The target was the urease accessory protein UreE from Enterococcus casseliflavus.

Target sequence: MTLIVTEIIGNIHQSGVLKELEVETVEIENEALAKRIHHLVTSKGTSVSIRLPKGQHLHAGDILVEEQKRRIIVDVLPEDVLVIVPTTVQMMGEIAHELGNRHLPAQFFENQMIIQYDYLVEQLLQQKKIPFSRESKKLSTAFRHIGHSHDE

Starting minibinder sequence: MAYFVIVDPALKDSNNLLMAAAFILGVLARMKREGKPFYLELKDLESGETLFEVKSSDPAEFERKARAFVEEIKSGLSEEQRKVLDELAKKQ

Co-folded model of the target and the binder:
Amino acid sequence: MTLIVTEIIGNIHQSGVLKELEVETVEIENEALAKRIHHLVTSKGTSVSIRLPKGQHLHAGDILVEEQKRRIIVDVLPEDVLVIVPTTVQMMGEIAHELGNRHLPAQFFENQMIIQYDYLVEQLLQQKKIPFSRESKKLSTAFRHIGHSHDE
Amino acid sequence: MAYFVIVDPALKDSNNLLMAAAFILGVLARMKREGKPFYLELKDLESGETLFEVKSSDPAEFERKARAFVEEIKSGLSEEQRKVLDELAKKQ
């Protein structure tokens, strides 16, 4: 009844044309992507126990199981984020100061800086006329405290 | 006072390294205005590798290490990417 997953087989965002299979998803919060151990239920009711080796973690679109008739993938819940496009290093410095002061992490993606929504950062961006948008996004990696949370 | 700014430079993409360089230059510019040192760590989450780290409150040590890392990044960038970085830095 419970599927045991100890390795990630692939990722749907890094594959070319995938075979058309029945797709089951496990929904995971962004911050939980950093965990190695998960006990989840798929969209079709299948129990999945994920136990990854130390130093590994999940990403959005990871393929956990691929069988003759189905594929089970990680579907990350969307995060409320600010997508920021700073046009000067001075803008970067203003953002960095606020992130450091508030202990907020950031990701870089496609020449953009992405942070979890924060009201005060949004006010700063508006006040300083730094280009940004507020979006609901499914992110591939966790924001969570990569340098702070734990000694791995 | 010590601040940690955690940035995930999303793997080994040279555009993310460009953005990390711009971020570091922004931190340096802010330090001059505020007079406070930053602690900074840039970590590749997939590998767990630390790409750049300064844990010193000494502003001179931070600046030396940060500028050396920015120059290392620049040496690996394309001409187009260097122009983007130069444009970001132009209004300092």

All structures and binding effects described here were predicted by computation, and none was measured.

The first trial introduced D8Y, P9R and N15D into the binder. D8 had only grazed the target around A106–F108, N15 had brushed target N111, and P9 had no stable contact. The mutations were expected to weaken the complex. Y8 packed against target A106, F108 and M113, R9 made backbone hydrogen bonds, and D15 met N111. However, the binder shifted and lost its salt bridge to target E94, among other contacts, which may have outweighed these gains.

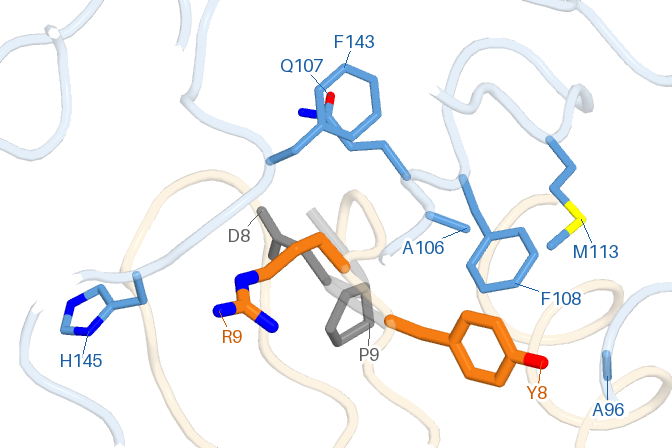
D8Y and P9R beside target A106, F108 and M113, with old side chains gray, new ones orange and target residues blue. Throughout, dashed lines are the polar contacts of just the one model drawn; only those that persist from model to model count as bonds in the text.

Again from the starting design, the second trial made F4Y and A10Y in the first strand, where F4 had skimmed target G100 and A10 lacked a steady partner. Modelling suggested that the binder gained affinity, and this variant became the parent. Y4 packed against target A96 and Y10 hydrogen-bonded to target S140; either could have contributed.

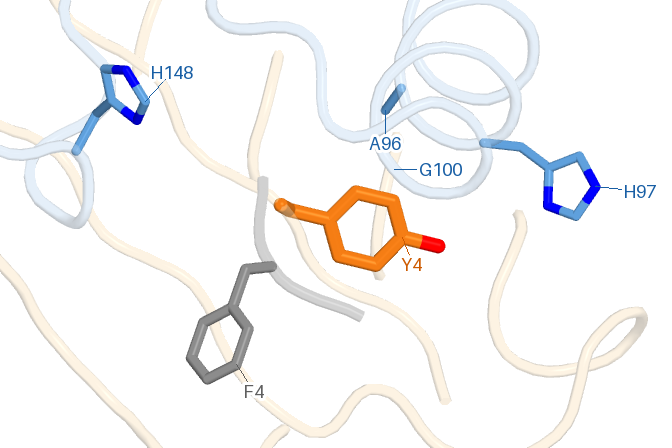
F4Y near target A96, H97 and G100.

The third trial combined Y4F with D8S. In the parent, Y4 lay against target A96, while D8 contacted Q107 and hydrogen-bonded to the F108 backbone. The complex was predicted to form less readily. F4 still reached A96 and S8 kept the hydrogen bond, so reduced packing at position 8 and along the binder's helices was a possible cause.

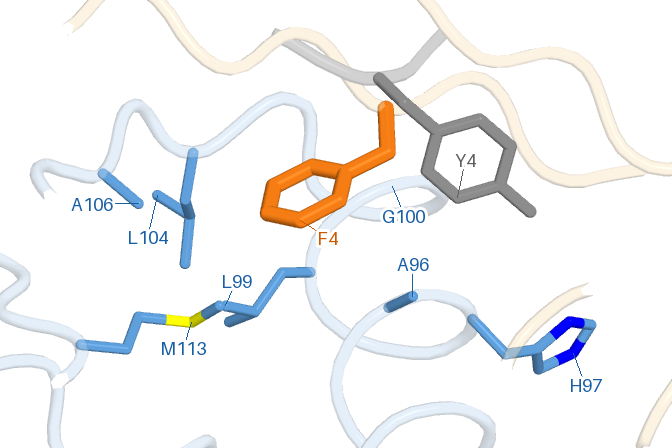
Y4F among target A96, L99 and G100.

The fourth trial placed F23M and R30L in the first helix. F23 had nestled among target M92, A96, F108 and M113; R30 had a salt bridge to E94 and a hydrogen bond to H97. The binder's computed hold was far weaker. M23 reached only A96 and F108, and L30 merely rested on H97, suggesting costs from both poorer hydrophobic filling and lost polar bonds.

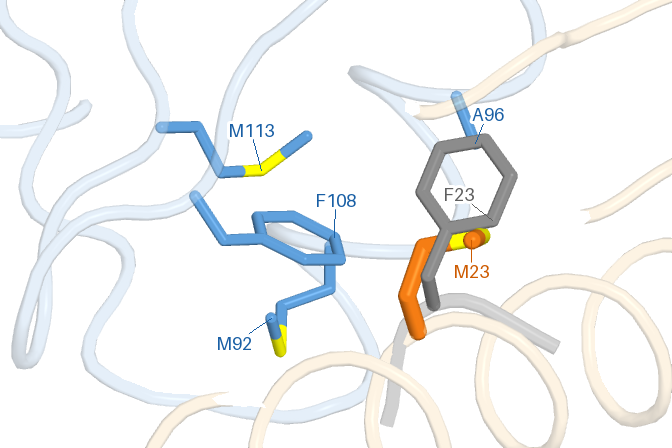
F23M with target M92, A96, F108 and M113.

In the fifth trial, L88H and A89E altered the third helix. L88 had touched target T87 and bonded backbone to backbone with V89, while A89 had grazed V89 and Q90. The predicted consequence for complex formation was negligible, and the parent was retained. H88 preserved the backbone bond and E89 remained peripheral, which probably explained the tolerance.

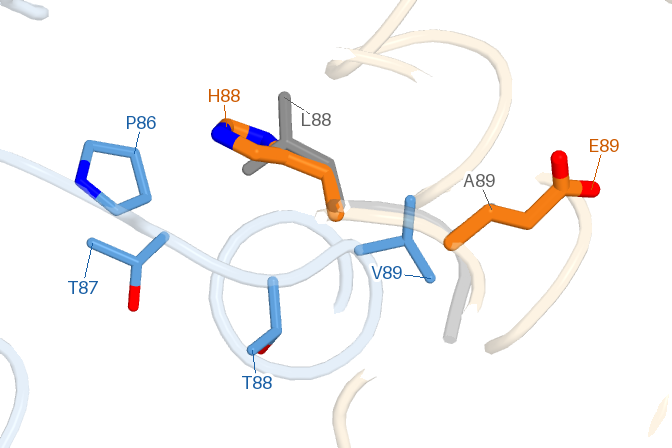
L88H and A89E alongside target P86 to V89.

The sixth trial paired R30P with E34M, replacing the arginine that engaged target G93, E94 and H97 and a glutamate that scarcely reached H97. The variant showed essentially unchanged predicted binding and was not adopted. In a shifted pose, P30 lay against target H97, G100 and N101, and M34 against H103. This new packing may have offset the loss of the arginine's polar bonds.

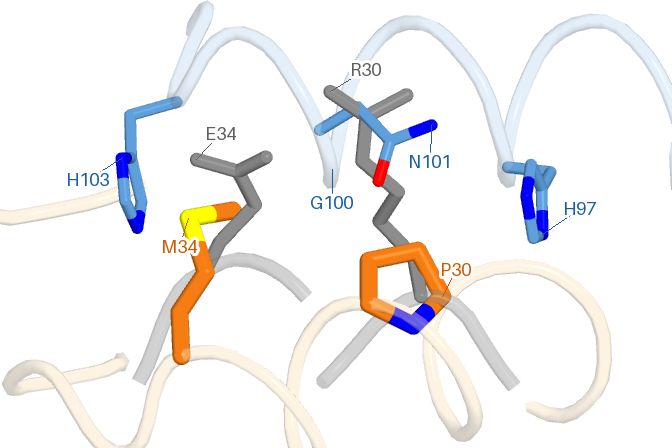
R30P and E34M near target H97, N101 and H103, with the old binder overlaid on the new pose.

The seventh trial, N15F with Q92E, changed residues in slight contact with target N111 and T88, respectively. The pair was expected to destabilize the complex. F15 leaned on target E110, and E92 had no lasting contact; these small differences did not clearly explain the result.

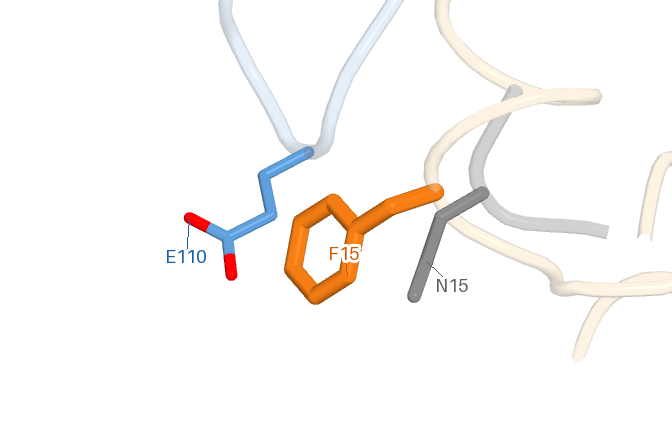
N15F next to target E110.

The eighth trial made Y4F, I6T and D8S. Y4 had contacted target A96, I6 had covered A106 and F108, and D8 had engaged Q107 and F108. Modelling indicated a loss of affinity. The binder moved, and although S8 formed a backbone bond with target A106, F4 and T6 made only glancing contact. Thinner packing along the strand was a likely cause.

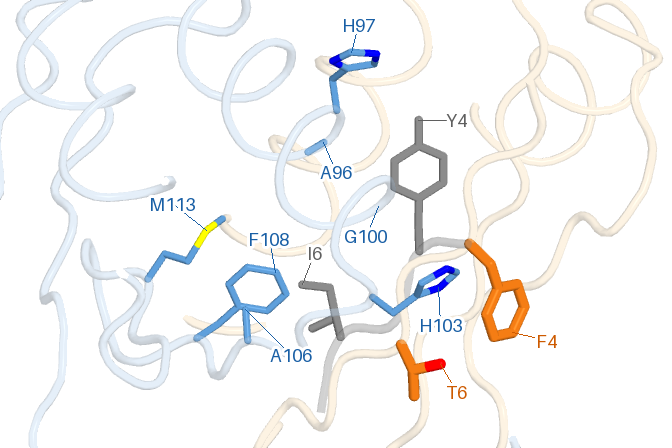
Y4F and I6T near target A96, A106 and F108.

In the ninth trial, M19Y and L88F enlarged a residue lying on target F108 and N111 and another engaging T87 and V89. With these mutations, the complex was predicted to assemble less readily. Y19 instead met target P86, T88 and M92, while F88 packed around V89 without the backbone bond. The bulkier rings may have pushed the binder into a less favorable pose.

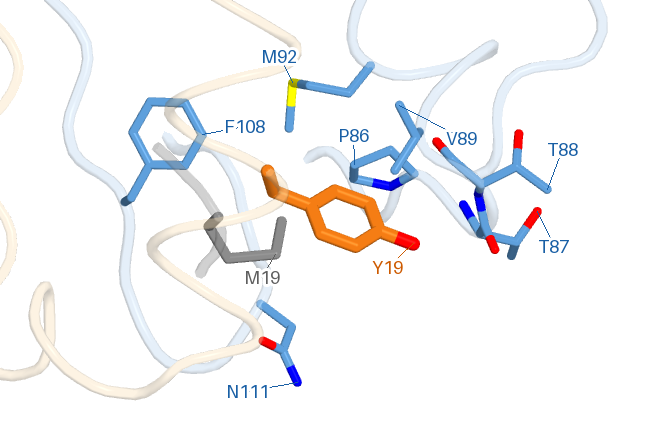
M19Y amid target P86, T88, M92 and F108.

The tenth trial combined L45P, K91Q and Q92E. Loop residue L45 had rested on target T141 and R144, whereas K91 and Q92 had only brushed Q90 and T88. The binder's modelled grip was weaker. Q91 gained a hydrogen bond to target Q90 and E92 stayed marginal, but P45 no longer reached R144, possibly the costlier change.

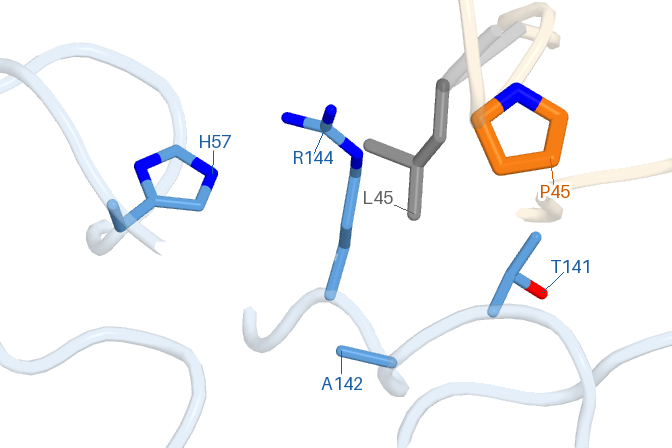
L45P beside target T141 and R144.

The eleventh trial introduced R30Y and L88V, where R30 had bonded to target E94 and H97, and L88 to the V89 backbone. The computed effect on complex formation was a large loss. Y30 still lay on target G93 and H97, and V88 touched V89, but the pose shifted and those bonds disappeared. The remaining packing apparently could not compensate.

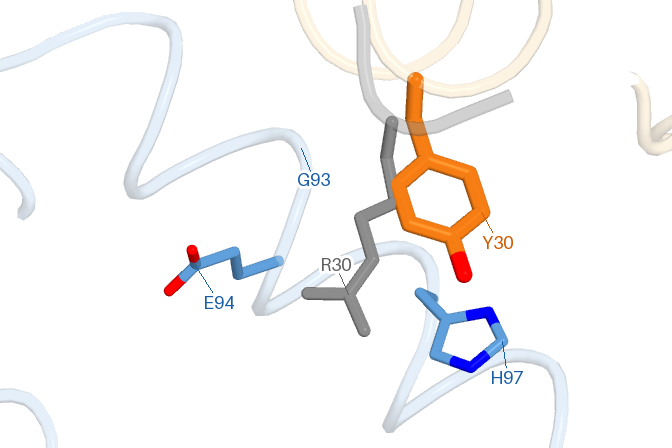
R30Y with target G93, E94 and H97.

The twelfth trial made R30H and K43E, changing the same partner of target E94 and H97 and a second-strand lysine that grazed I146. The variant showed reduced predicted binding. H30 kept a hydrogen bond to H97, and E43 formed a salt bridge with target R144. Losing the E94 salt bridge, or the accompanying change of pose, may have cancelled any benefit.

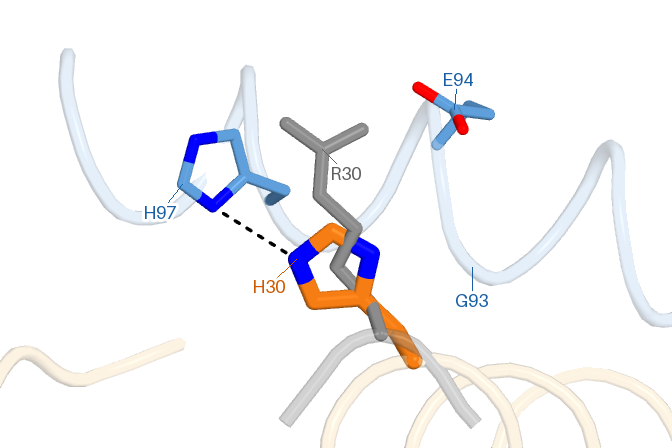
R30H facing target G93, E94 and H97.

In the thirteenth trial, Y4F altered the residue on target A96, and K65F a second-helix residue with no regular target contact. Together they were expected to weaken the complex greatly. F4 switched to target I146, while F65 stayed out of the interface. The contacts did not account for so large an effect.

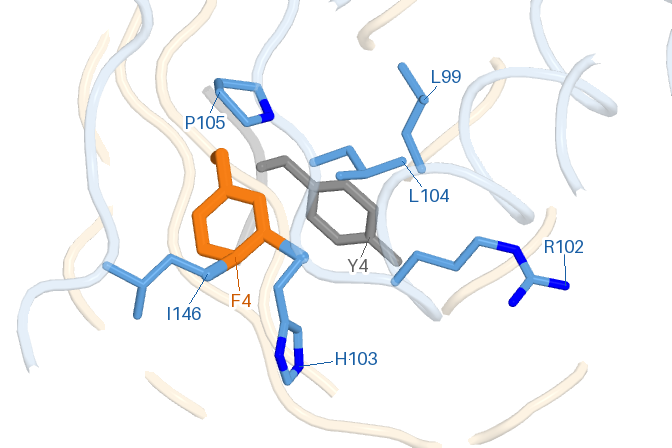
Y4F near target L104, P105 and I146, with the old binder superimposed on the new pose.

The fourteenth trial made Y4F, P9A and Y10S. Y4 had touched target A96, P9 had lain on Q107 and T141, and Y10 had hydrogen-bonded to S140. Modelling pointed to higher affinity, and the variant became the new parent. The binder settled differently, with F4 on target I146, A9 on F108, and S10 pairing with the F108 backbone and touching F109. Binder Y3 also engaged target H97 and N101. Removing proline, which fits poorly in strands, may have eased strand pairing, although no mutation was tested alone.

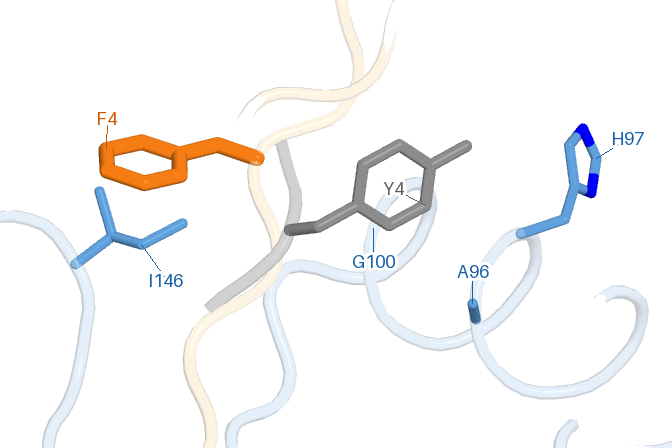
Y4F with target A96, H97, G100 and I146.

The fifteenth trial applied F4Q, K43W and E46R to this parent. F4 had contacted target I146, K43 had sat against the like-charged R144, and E46 had skimmed H59 and F109. The complex was predicted to form far less readily. Q4 and W43 both touched target R144, and R46 had no steady partner. The binder shifted and its Y3 lost target H97 and N101, which plausibly outweighed any relief of charge repulsion.

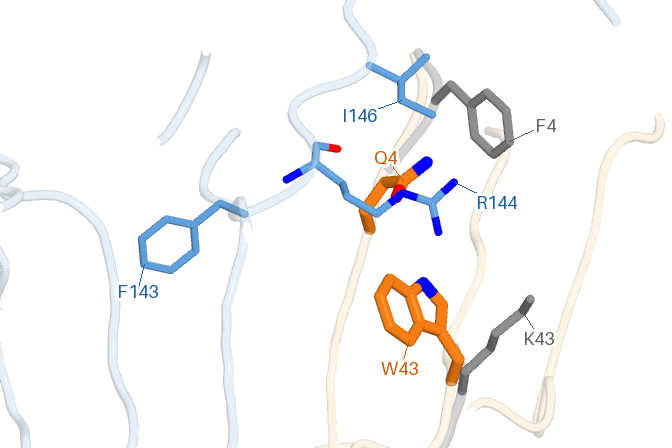
F4Q and K43W by target R144 and I146, with the old binder laid over the new pose.

The sixteenth trial combined Y3F, V5A and A9S. Y3 had hydrogen-bonded to target H97, V5 had grazed A96 and G100, and A9 had rested on F108. The binder's predicted hold loosened. F3 and S9 preserved the packing and A5 remained marginal, making the missing tyrosine hydroxyl a reasonable suspect, though binder F38 also lost contact with H97.

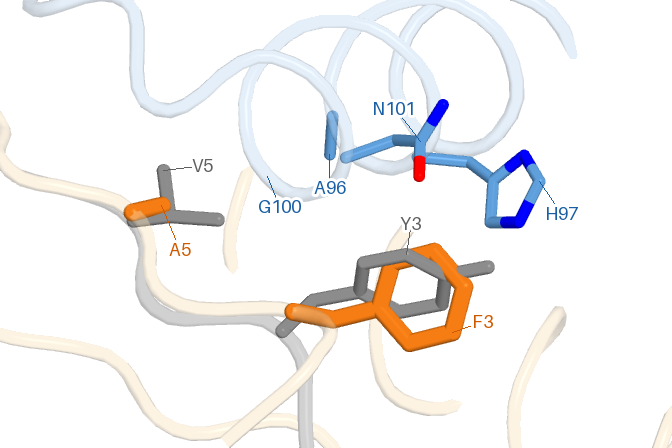
Y3F and V5A near target H97, G100 and N101.

The seventeenth trial introduced V7Y, F23N and K43E. V7 had engaged target F108 and R144, F23 had covered M92, A96, F108 and M113, and K43 had adjoined R144. The modelled consequence for complex formation was a loss. In an altered pose, Y7 spread onto target P105 and A106 and E43 paired with R144, but N23, despite bonding to the A96 backbone, no longer reached the methionines. A polar amide probably suited this hydrophobic patch poorly.

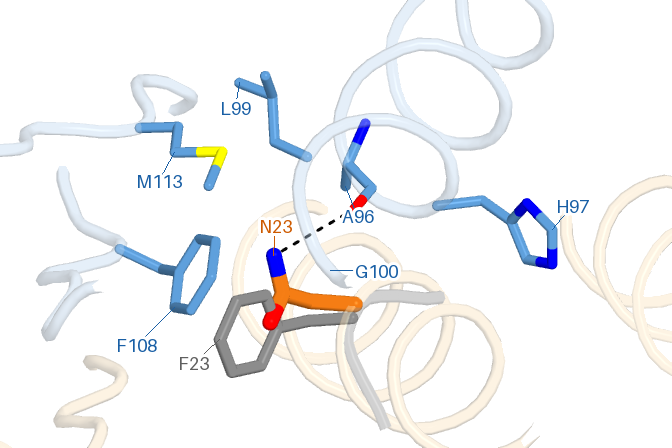
F23N among target A96, F108 and M113, with the old binder overlaid on the new pose.

The eighteenth trial paired D8K with A9S. D8 had made backbone bonds to target A106 and F108 and a salt bridge to R144, while A9 had touched F108. The variant showed greatly reduced predicted binding. K8 kept the backbone bonds and S9 the packing, but the salt bridge vanished. Charge reversal near target R144 was the likeliest cause, although a contribution from A9S could not be excluded.

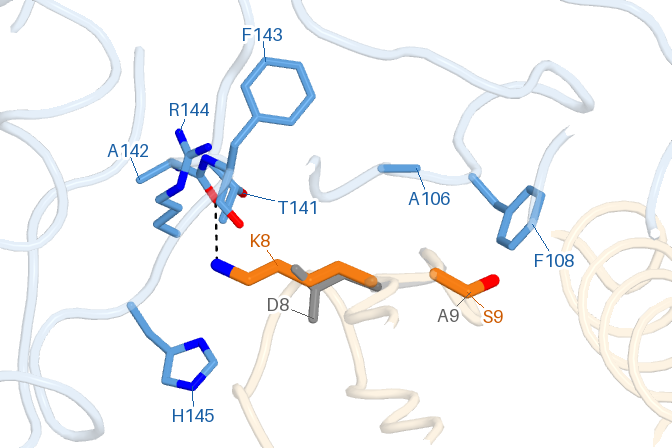
D8K and A9S beside target A106, F108 and R144.

The best design came from the fourteenth trial and was predicted to bind far better than the start, with a confidently modelled interface. Because position 4 had reverted to phenylalanine, its net mutations were P9A and A10S.

Final sequence: MAYFVIVDASLKDSNNLLMAAAFILGVLARMKREGKPFYLELKDLESGETLFEVKSSDPAEFERKARAFVEEIKSGLSEEQRKVLDELAKKQ

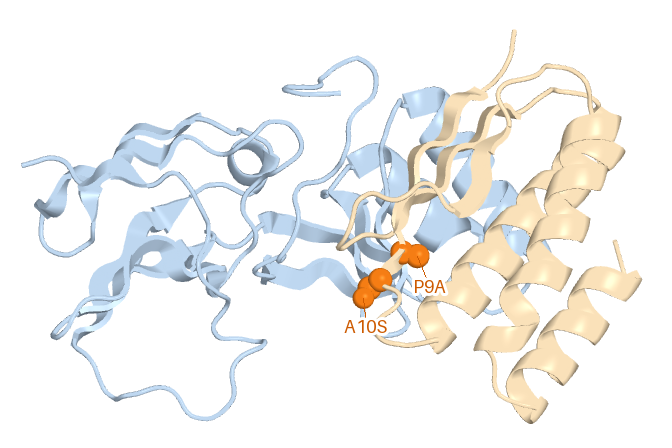
The final complex, with the target pale blue, the binder pale orange and side chains that differ from the start as orange spheres.

Overall, the predictions favored a binder strand pairing with the backbone of target A106 and F108 through positions 6, 8 and 10, with small residues at 9 and 10 and aspartate at 8 opposite target R144. They also favored hydrophobic side chains: binder F23 on the patch formed by target M92, A96, F108 and M113, binder V7 and M19 on F108, and binder F4 and I6 against target I146. The better aromatic residue at position 4 appeared to depend on context. Target H97 was best served by a hydrogen-bonding tyrosine at binder position 3 with arginine at 30, although proline there was tolerated alongside E34M.

The predictions disfavored variants with a positive charge at position 8, a smaller or polar residue at 23, or added bulk at both 19 and 88. These preferences were inferred from combined mutations, and a new local contact often brought no predicted benefit when established contacts were lost elsewhere.